User: The target is a HEAT repeat domain-containing protein from Bacilli.

Target sequence: MKQFETALPEQYETLKKQANYTSSWRERLDAVEKLSAYQHDKIIDLLLNRMQHDTVYKVQVAAYEALVALGEDVEKPSPARFDIIKGTDKIFLRVKKSLPKDHTVADFADKLKRMRLDVFDAYEGDKGVQFMNWLEERWAKL

Starting antibody Fv, with each chain numbered sequentially: VH: QVQLQESGPGLVAPSQSLSITCTVSGFSLTNLGVNWVRQPPGKGLEWLGMIRNNGGTSYNSALKSRLSISKDNSKSQVFLKMNSLHTDDTARYYCARGRNGFLAYWGQGTTLTVSS VL: DIVLTQSPASLSASVGETVTITCRASGNIDDYFAWYQQKQGKSPQLLVYYASNLKDGVPSRFSGSGSGTQYSLKINSLQPDDFGSYYCQHRYEGIRTFGGGTKLEIK

Folding the sequences together gives this model.
């Protein structure tokens, strides 16, 4: 059994904010990995929340693996079957309407990033290397 | 098959100590923790505490001064000890195991009566 | 510590009716929240975890909802097997607290 720290880390409040930072899944993943060293009730609660509710599957899986190592009997989450963000079509339509009619998908992606970094970041994390292909297909249907 | 079974003394005098044993099967105490919950007659549920795979414990703050949870991994047993019993400690005592952060597997419970 | 106030304390209903049980937290619990059912003489059973996830084997006529400080359990089309007591629970920041319970009785 791996040895864990049982005391709350001094930087707990900073790590908690990082784990909940909606605009960067990479920052949330980093926080999850750091939190995994601590067998403390508050840390376990944060990890449970990321495993169940994070918009990015990679972060969910990292939280799941940390919880298993910490002795929690958890079920591995399944990837989302639907949009990871409620109202994605409305958000995308709003972005499209803010651009000239002859804009490109690259223009759309840049504007989405400026208007809704949280949405851009989440879908970039969820779709990975297929993000731009997925975005183009979705954009074409708007 | 995950199973938990409580056994205890049934009847204890006030001011004495309680010891209840939870015997588990279908999982290892070196991998997973166990929780204790009680229910006074006709009343609701009260979480008492838990012991983790590594032996770390957490307790209900209102009862912490009187509670001790320990285990013997090789015997698949978890022990609840409570000191300085009052008649208000009369309850059905359950052990339970978590799943997805909440208590999915419960023993049948054992009744403790605290009476002179 | 965050307190759960569960309502109603008791409720009478007929088979086929739809009922809603509520649970209010004294502070935000970020969906670290569950519902349990306890039939008379039996151990509690988990119904809903993380506010809205049904445990495997729980009929779809049960549904959990809510967020923050307000949570509800809805039971559509009550069946005879649904009568008993219902408890909410949070585990926010390691503290596990149950609500006072709702006794659901047949009318």
């Amino acid at each position: 059994m791996k040895q864990f720290e049982t005391a709350l880390p001094e930087q707990y409040e900073t790590l908690k904010k990082q784990a909940n930072y909606t605009s960067s899944w990479r920052e949330r993943l980093d926080a999850v990995e750091k939190l995994s060293a601590y067998q403390h009730d508050k840390i376990i609660d944060l990890l449970l929340n990321r495993m169940q509710h994070d918009t990015v599957y990679k972060v969910q899986v990292a939280a799941y693996e940390a919880l298993v190592a910490l002795g929690e009997d958890v079920e591995k989450p399944s990837p989302a079957r639907f949009d990871i963000i409620k109202g994605t079509d409305k958000i995308f339509l709003r972005v499209k309407k803010s651009l000239p009619k002859d804009h490109t998908v690259a223009d759309f992606a840049d504007k989405l990033k400026r208007m809704r970094l949280d949405v851009f970041d989440a879908y970039e994390g969820d779709k990975g290397v297929q993000f731009m292909n997925w975005l183009e297909e979705r954009w074409a249907k708007l | 098959q995950v199973q938990l079974q409580e056994s205890g003394p049934g009847l204890v005098a006030p001011s004495q100590s309680l010891s209840i044993t939870c015997t588990v099967s279908g999982f290892s105490l070196t991998n997973l923790g166990v929780n204790w919950v009680r229910q006074p007659p006709g009343k609701g549920l009260e979480w008492l505490g838990m012991i983790r795979n590594n032996g770390g414990t957490s307790y209900n703050s209102a009862l912490k001064s009187r509670l001790s949870i320990s285990k013997d991994n090789s015997k698949s047993q978890v022990f609840l000890k409570m000191n300085s019993l009052h008649t208000d400690d009369t309850a059905r005592y359950y052990c339970a195991r978590g799943r997805n952060g909440f208590l999915a597997y419960w023993g049948q419970g054992t009744t403790l009566t605290v009476s002179s | 510590d965050i307190v759960l106030t569960q309502s109603p304390a008791s409720l009478s209903a007929s088979v086929g009716e739809t009922v809603t049980i509520t649970c209010r937290a004294s502070g935000n619990i970020d969906d670290y929240f569950a519902w349990y059912q306890q039939k008379q003489g039996k151990s509690p059973q988990l119904l809903v975890y993380y506010a809205s996830n049904l445990k495997d084997g729980v009929p779809s006529r049960f549904s959990g909802s809510g967020s923050g400080t307000q949570y509800s359990l809805k039971i559509n089309s009550l069946q005879p097997d649904d009568f008993g007591s219902y408890y909410c629970q949070h585990r926010y920041e390691g503290i596990r607290t149950f609500g006072g319970g709702t006794k659901l009785e047949i009318k």

Model: All structures and binding changes here are computational predictions rather than observations.

User: Does the mutant with light D31S and I95T gain or lose predicted affinity compared with the start?

Model: It gains predicted affinity and becomes the running best. Light Ser31 in CDR-L1 only grazes target His53, as the aspartate does, and light Thr95 in CDR-L3 now brushes target Asp45. Such faint contacts don't explain the gain.

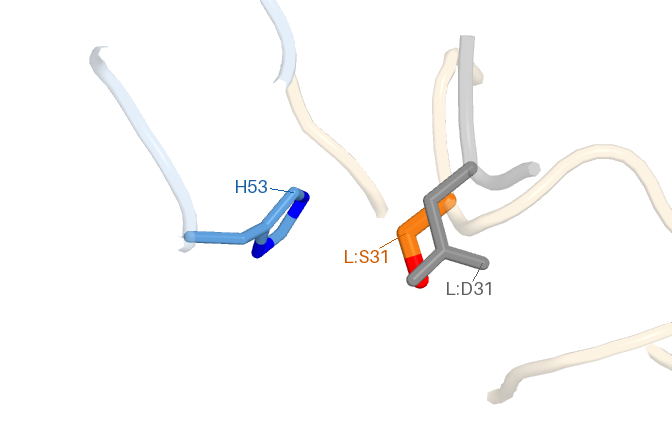
Light D31S near target His53, with the old side chain gray, the new one orange and target residues blue. In every panel, a dashed line is a polar contact in that particular model; the text follows the consensus of the predictions, so the two can differ.

User: Where does light Y32H with G94R land relative to the running best?

Model: Far below it in predicted binding, with no reliable pose. In the running best, light Tyr32 packs against target Leu48 and Asn49, and both it and light Gly94 hydrogen-bond to target Asp45. Arginine may not fit in glycine's place, but either mutation could be responsible.

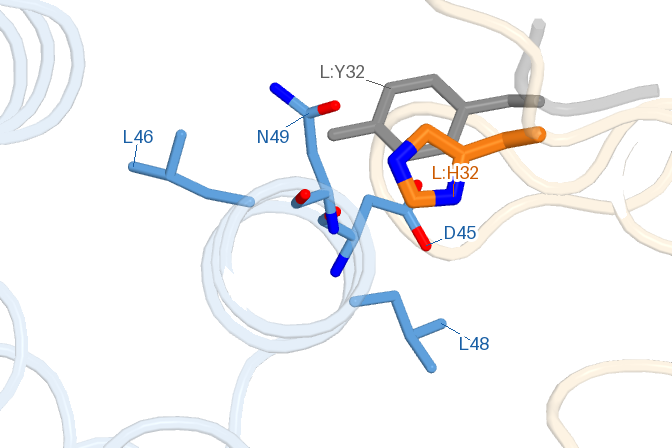
Light Y32H, laid onto the earlier design's pose, with target Asp45, Leu48 and Asn49.

User: Is predicted binding stronger or weaker with light D30A and S31G?

Model: Weaker. Before and after, light residue 30 skims target Asn49 and His53, and light residue 31 skims that histidine. The contacts offer no explanation, though glycine might loosen the loop.

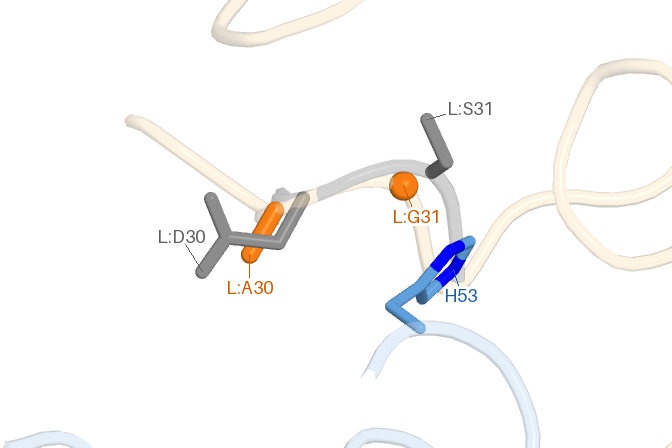
Light D30A and S31G near target His53.

User: Would you keep or drop heavy G98Y with light E93D?

Model: Keep it as the running best; predicted binding improves. Light Asp93 retains the glutamate's hydrogen bond to target Tyr12 and salt bridge to Lys16, adding packing on target Lys42 and a backbone hydrogen bond to Asp45. Heavy Tyr98 in CDR-H3 merely brushes target Glu72 and Asp73. The shorter acid may sit more snugly, though its effect isn't isolated.

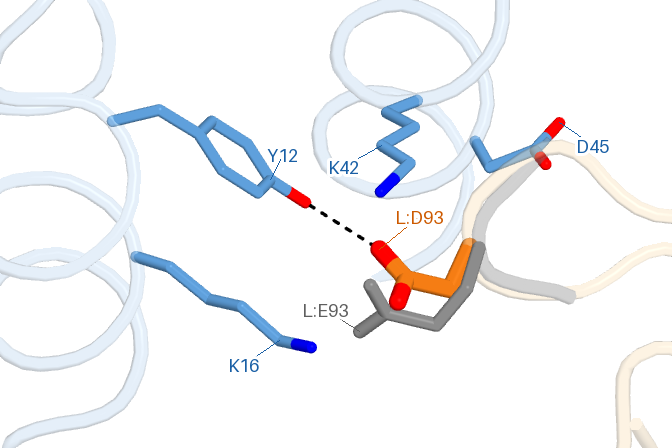
Light E93D with target Tyr12, Lys16, Lys42 and Asp45.

User: Does heavy S58E with Y98P gain or lose affinity?

Model: It is predicted to lose a great deal. Heavy Ser58 in CDR-H2 hydrogen-bonds to target Asp41, whereas glutamate puts a second negative charge there, probably causing repulsion. Heavy Pro98 makes little contact but could distort CDR-H3.

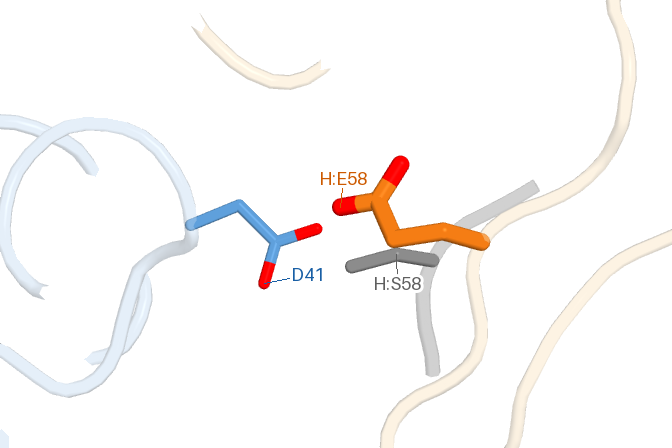
Heavy S58E beside target Asp41.

User: Where does heavy Y98K with G101Q land?

Model: Far below the running best in predicted binding. Heavy Lys98 gains a salt bridge to target Glu72. Heavy Gln101 hydrogen-bonds to that glutamate and packs on target Leu48, which glycine only grazes. However, light Asp93 and Arg96 lose their salt bridges to target Lys16 and Asp45, respectively. Bulk at heavy 101 may displace the light chain.

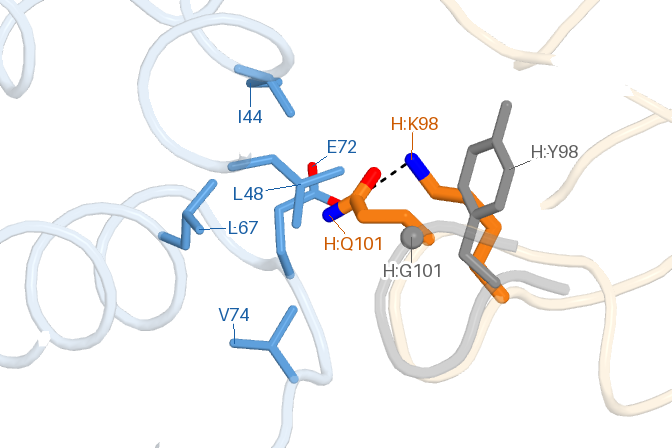
Heavy G101Q and Y98K with target Ile44, Leu48, Glu72 and Val74.

User: Stronger or weaker with light D30H and Y50L?

Model: Weaker, by prediction, despite new salt bridges elsewhere. Light His30 loses the aspartate's hydrogen bonds to target Asn49 and His53. Light Leu50 in CDR-L2 still packs on target Gln52, but may cover it less well than a flat ring does.

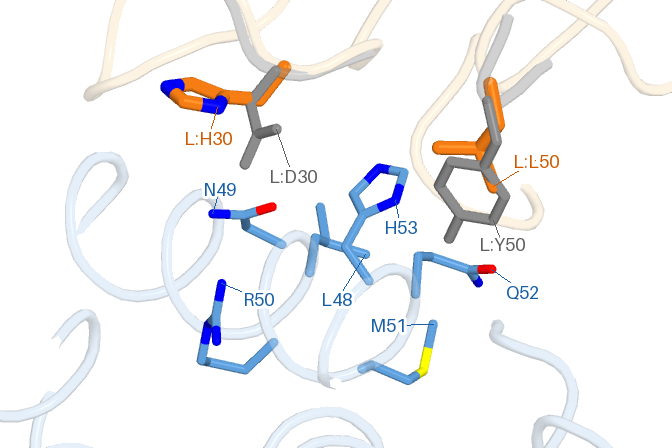
Light Y50L and D30H with target Asn49, Gln52 and His53.

User: Keep or drop light Y32N with G94L?

Model: Drop it; predicted binding suffers. Light Asn32 gives up tyrosine's packing and hydrogen bonds along target Asp45, Leu48 and Asn49. Light Leu94 packs on target Lys42 but loses the backbone bond to Asp45, while neighboring light Asp93 loses its bonds to target Tyr12, Lys16 and Asp45. A side chain at light 94 may disturb this loop.

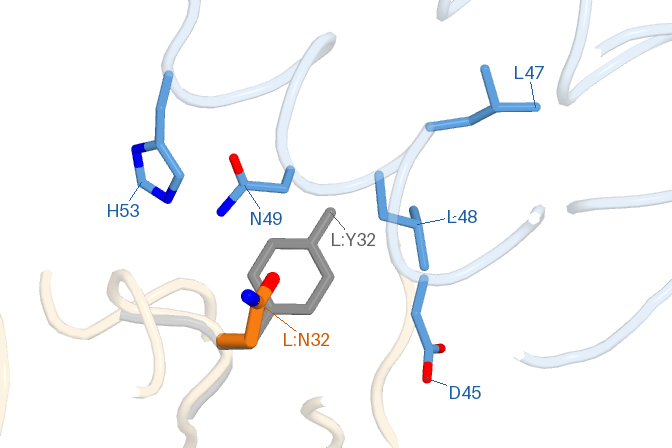
Light Y32N with target Asp45, Leu48 and Asn49.

User: Does heavy N100L with light Y32L gain or lose affinity?

Model: Neither; predicted affinity is about conserved, and the running best stays. Heavy Leu100 keeps the backbone-to-backbone bond with target Asp73, which needs no particular side chain, and trades a hydrogen bond to target Glu75 for packing. Light Leu32 packs where tyrosine does without its hydrogen bonds, suggesting those are dispensable.

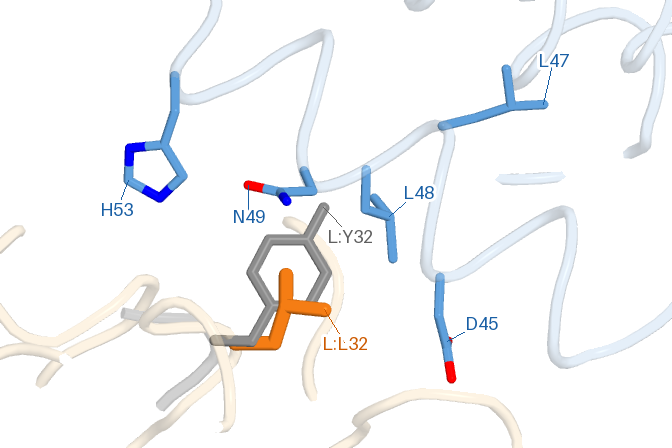
Light Y32L with target Asp45, Leu48 and Asn49.

User: Where does heavy R99N with light D93L land?

Model: Far below the running best in the predictions, without a dependable pose. The mutations remove the charges behind two salt bridges, heavy Arg99 to target Asp73 and light Asp93 to target Lys16. Both may matter, but their effects can't be separated.

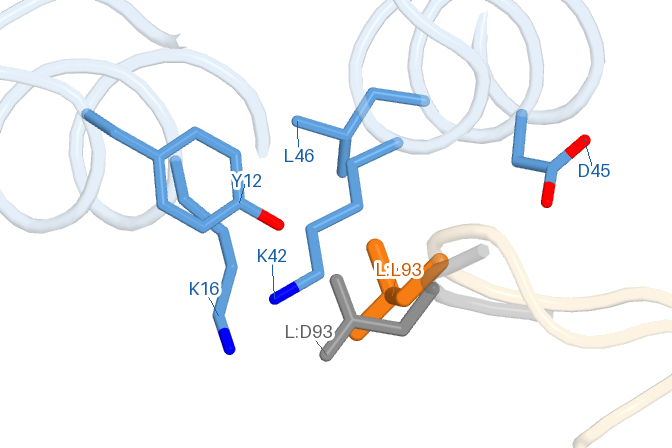
Light D93L with target Tyr12, Lys16, Lys42 and Asp45.

User: Stronger or weaker with heavy N54D and light Y32F?

Model: Neither; predicted binding is about equal, so neither mutation carries forward. Heavy Asp54 in CDR-H2 rests against target Gln39 instead of hydrogen-bonding to it. Light Phe32 retains only the packing on target Leu48, again suggesting that tyrosine's hydroxyl is optional.

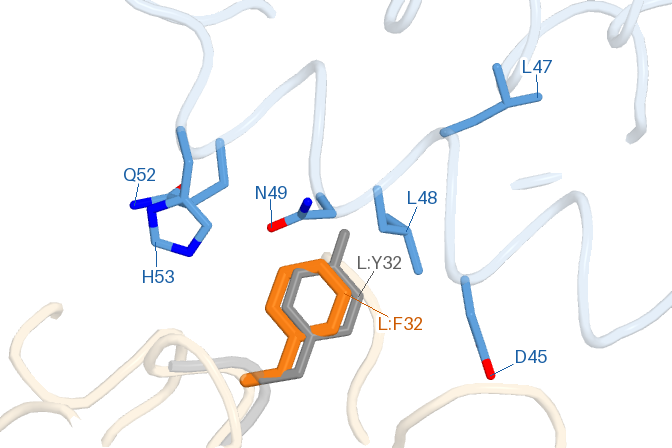
Light Y32F with target Asp45, Leu48 and Asn49.

User: Keep or drop light Y49A with T95I?

Model: Keep it as the running best; predicted binding improves. Light Ala49, in the framework, loses tyrosine's faint contact with target Glu75, and the restored light Ile95 grazes target Asp45 as threonine does. Light Tyr50 gains packing on target His53, so a smaller neighbor may let its ring settle, though the evidence is indirect.

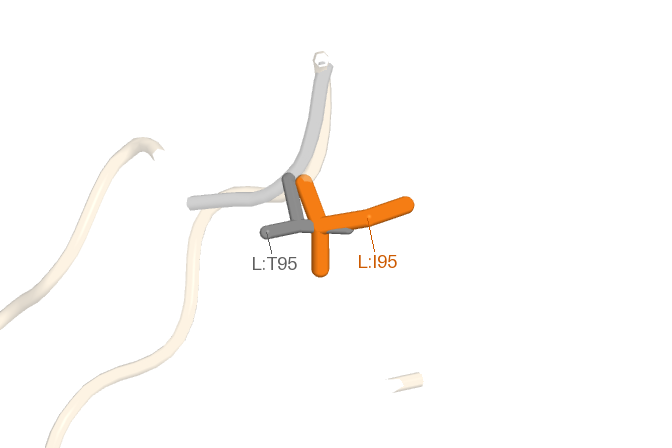
Light T95I, with no target residue close enough to draw.

User: Does heavy G101M with light S31P gain or lose affinity?

Model: It loses heavily in the predictions. Heavy Met101 packs on target Leu48, Glu72 and Val74, far more contact than glycine makes, but heavy Arg99 loses its salt bridge to target Asp73. As with glutamine, filling this space seems to disrupt contacts elsewhere. Light Pro31 only skims target Gln52 and His53, yet could also strain its loop.

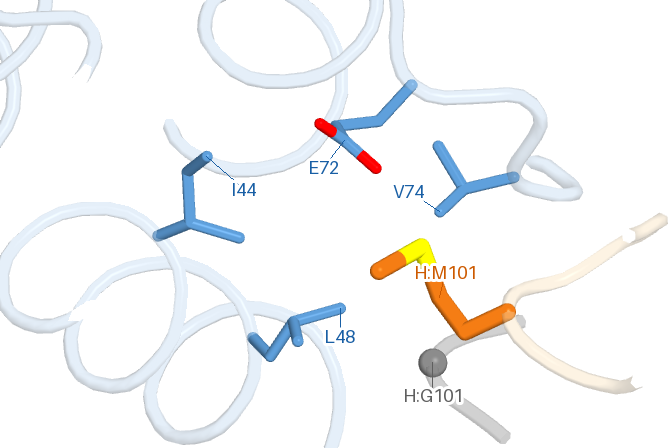
Heavy G101M with target Ile44, Leu48, Glu72 and Val74.

User: Where does light Y50S with R96N land?

Model: Below the running best in predicted binding. Light Ser50 replaces packing on target Gln52 and His53 with a hydrogen bond to Gln52. Light Asn96 in CDR-L3 loses arginine's salt bridges to target Asp41 and Asp45, probably leaving those acids less well compensated.

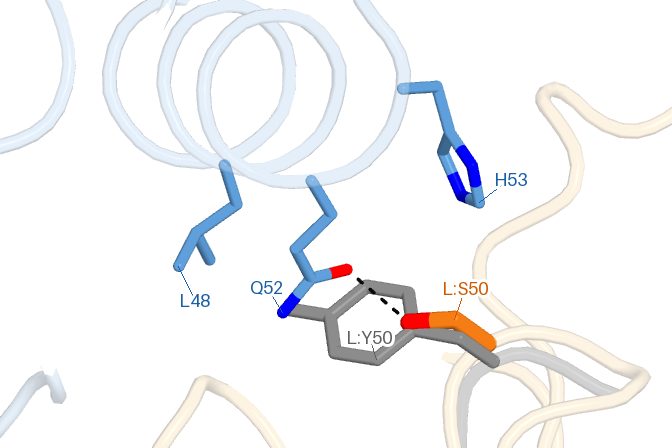
Light Y50S with target Leu48, Gln52 and His53.

User: Stronger or weaker with light S31N and Y32D?

Model: Stronger, by prediction, making this the running best. Light Asn31 packs on target His53, which serine only grazes. Light Asp32 gives up tyrosine's contacts with target Asp45 but packs on and hydrogen-bonds to Asn49. Light Tyr92 also gains a hydrogen bond to target Lys16. The pair seems to suit this polar patch, though neither earns the credit alone.

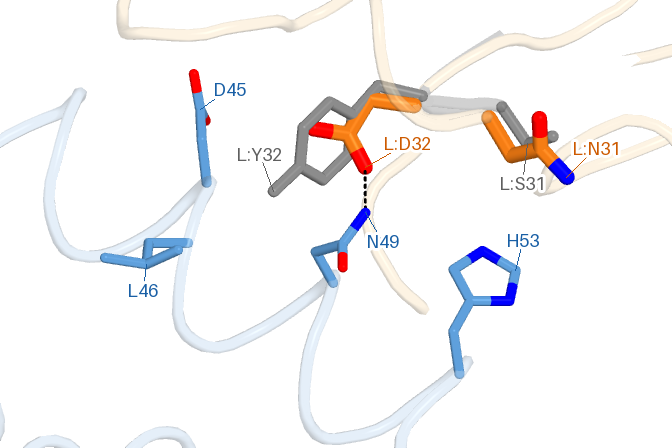
Light Y32D and S31N with target Asp45, Asn49 and His53.

User: Keep or drop heavy R52Y with light D30H?

Model: Either way; predicted binding hardly shifts, and the running best stays. Heavy Tyr52 in CDR-H2 still packs on target Gln39 and replaces arginine's salt bridge to target Asp41 with a hydrogen bond. Light His30 keeps the backbone bond to target Asn49. Its tolerance here hints that Y50L drives the earlier loss.

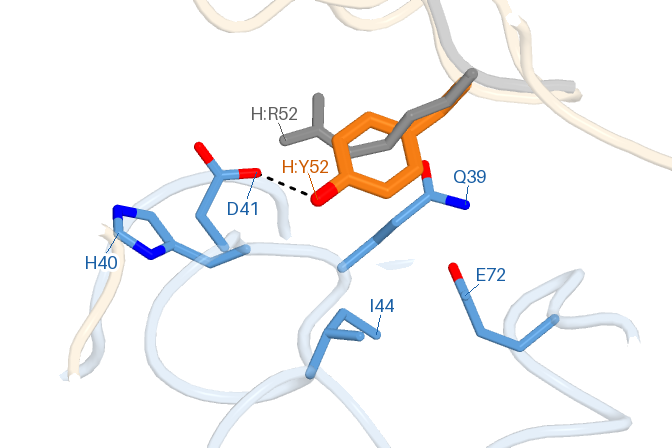
Heavy R52Y with target Gln39 and Asp41.

User: Which design is best overall?

Model: The one carrying heavy G98Y and light D31N, Y32D, Y49A and E93D. It is predicted to bind far better than the start, with a confidently modelled interface.

Its sequence: VH: QVQLQESGPGLVAPSQSLSITCTVSGFSLTNLGVNWVRQPPGKGLEWLGMIRNNGGTSYNSALKSRLSISKDNSKSQVFLKMNSLHTDDTARYYCARYRNGFLAYWGQGTTLTVSS VL: DIVLTQSPASLSASVGETVTITCRASGNIDNDFAWYQQKQGKSPQLLVAYASNLKDGVPSRFSGSGSGTQYSLKINSLQPDDFGSYYCQHRYDGIRTFGGGTKLEIK

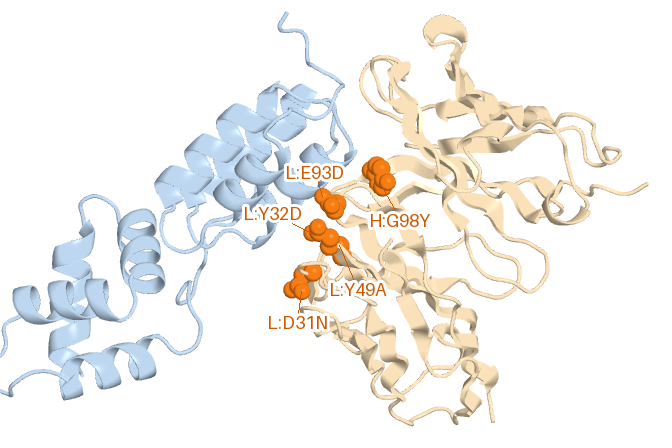
The final complex, with the target pale blue, the binder pale orange and side chains that differ from the start as orange spheres.

User: What does this target want from a binder?

Model: The predictions favor matched charges, although every mutation comes paired, so single-position preferences are inferences. Arginines at light 91 and 96 meet target Asp45, the latter also reaching Asp41, while those at heavy 97 and 99 meet target Asp73, the latter also reaching Glu75. A short acid at light 93 suits target Tyr12 and Lys16.

Around target Gln39 and Asp41, the favored partners are hydrogen-bond donors: heavy Asn53, Ser58, and arginine or tyrosine at heavy 52. Target Asn49, Gln52 and His53 suit light Asn31 with Asp32, plus light Tyr50, with alanine beside it. Light 32 needs no aromatic ring, and heavy 100 appears to work mainly through its backbone.

The predictions argue against an acid at heavy 58, against removing the charges at heavy 99 or light 93 and 96, and against replacing the glycines at light 94 and heavy 101, where added contacts come with losses elsewhere.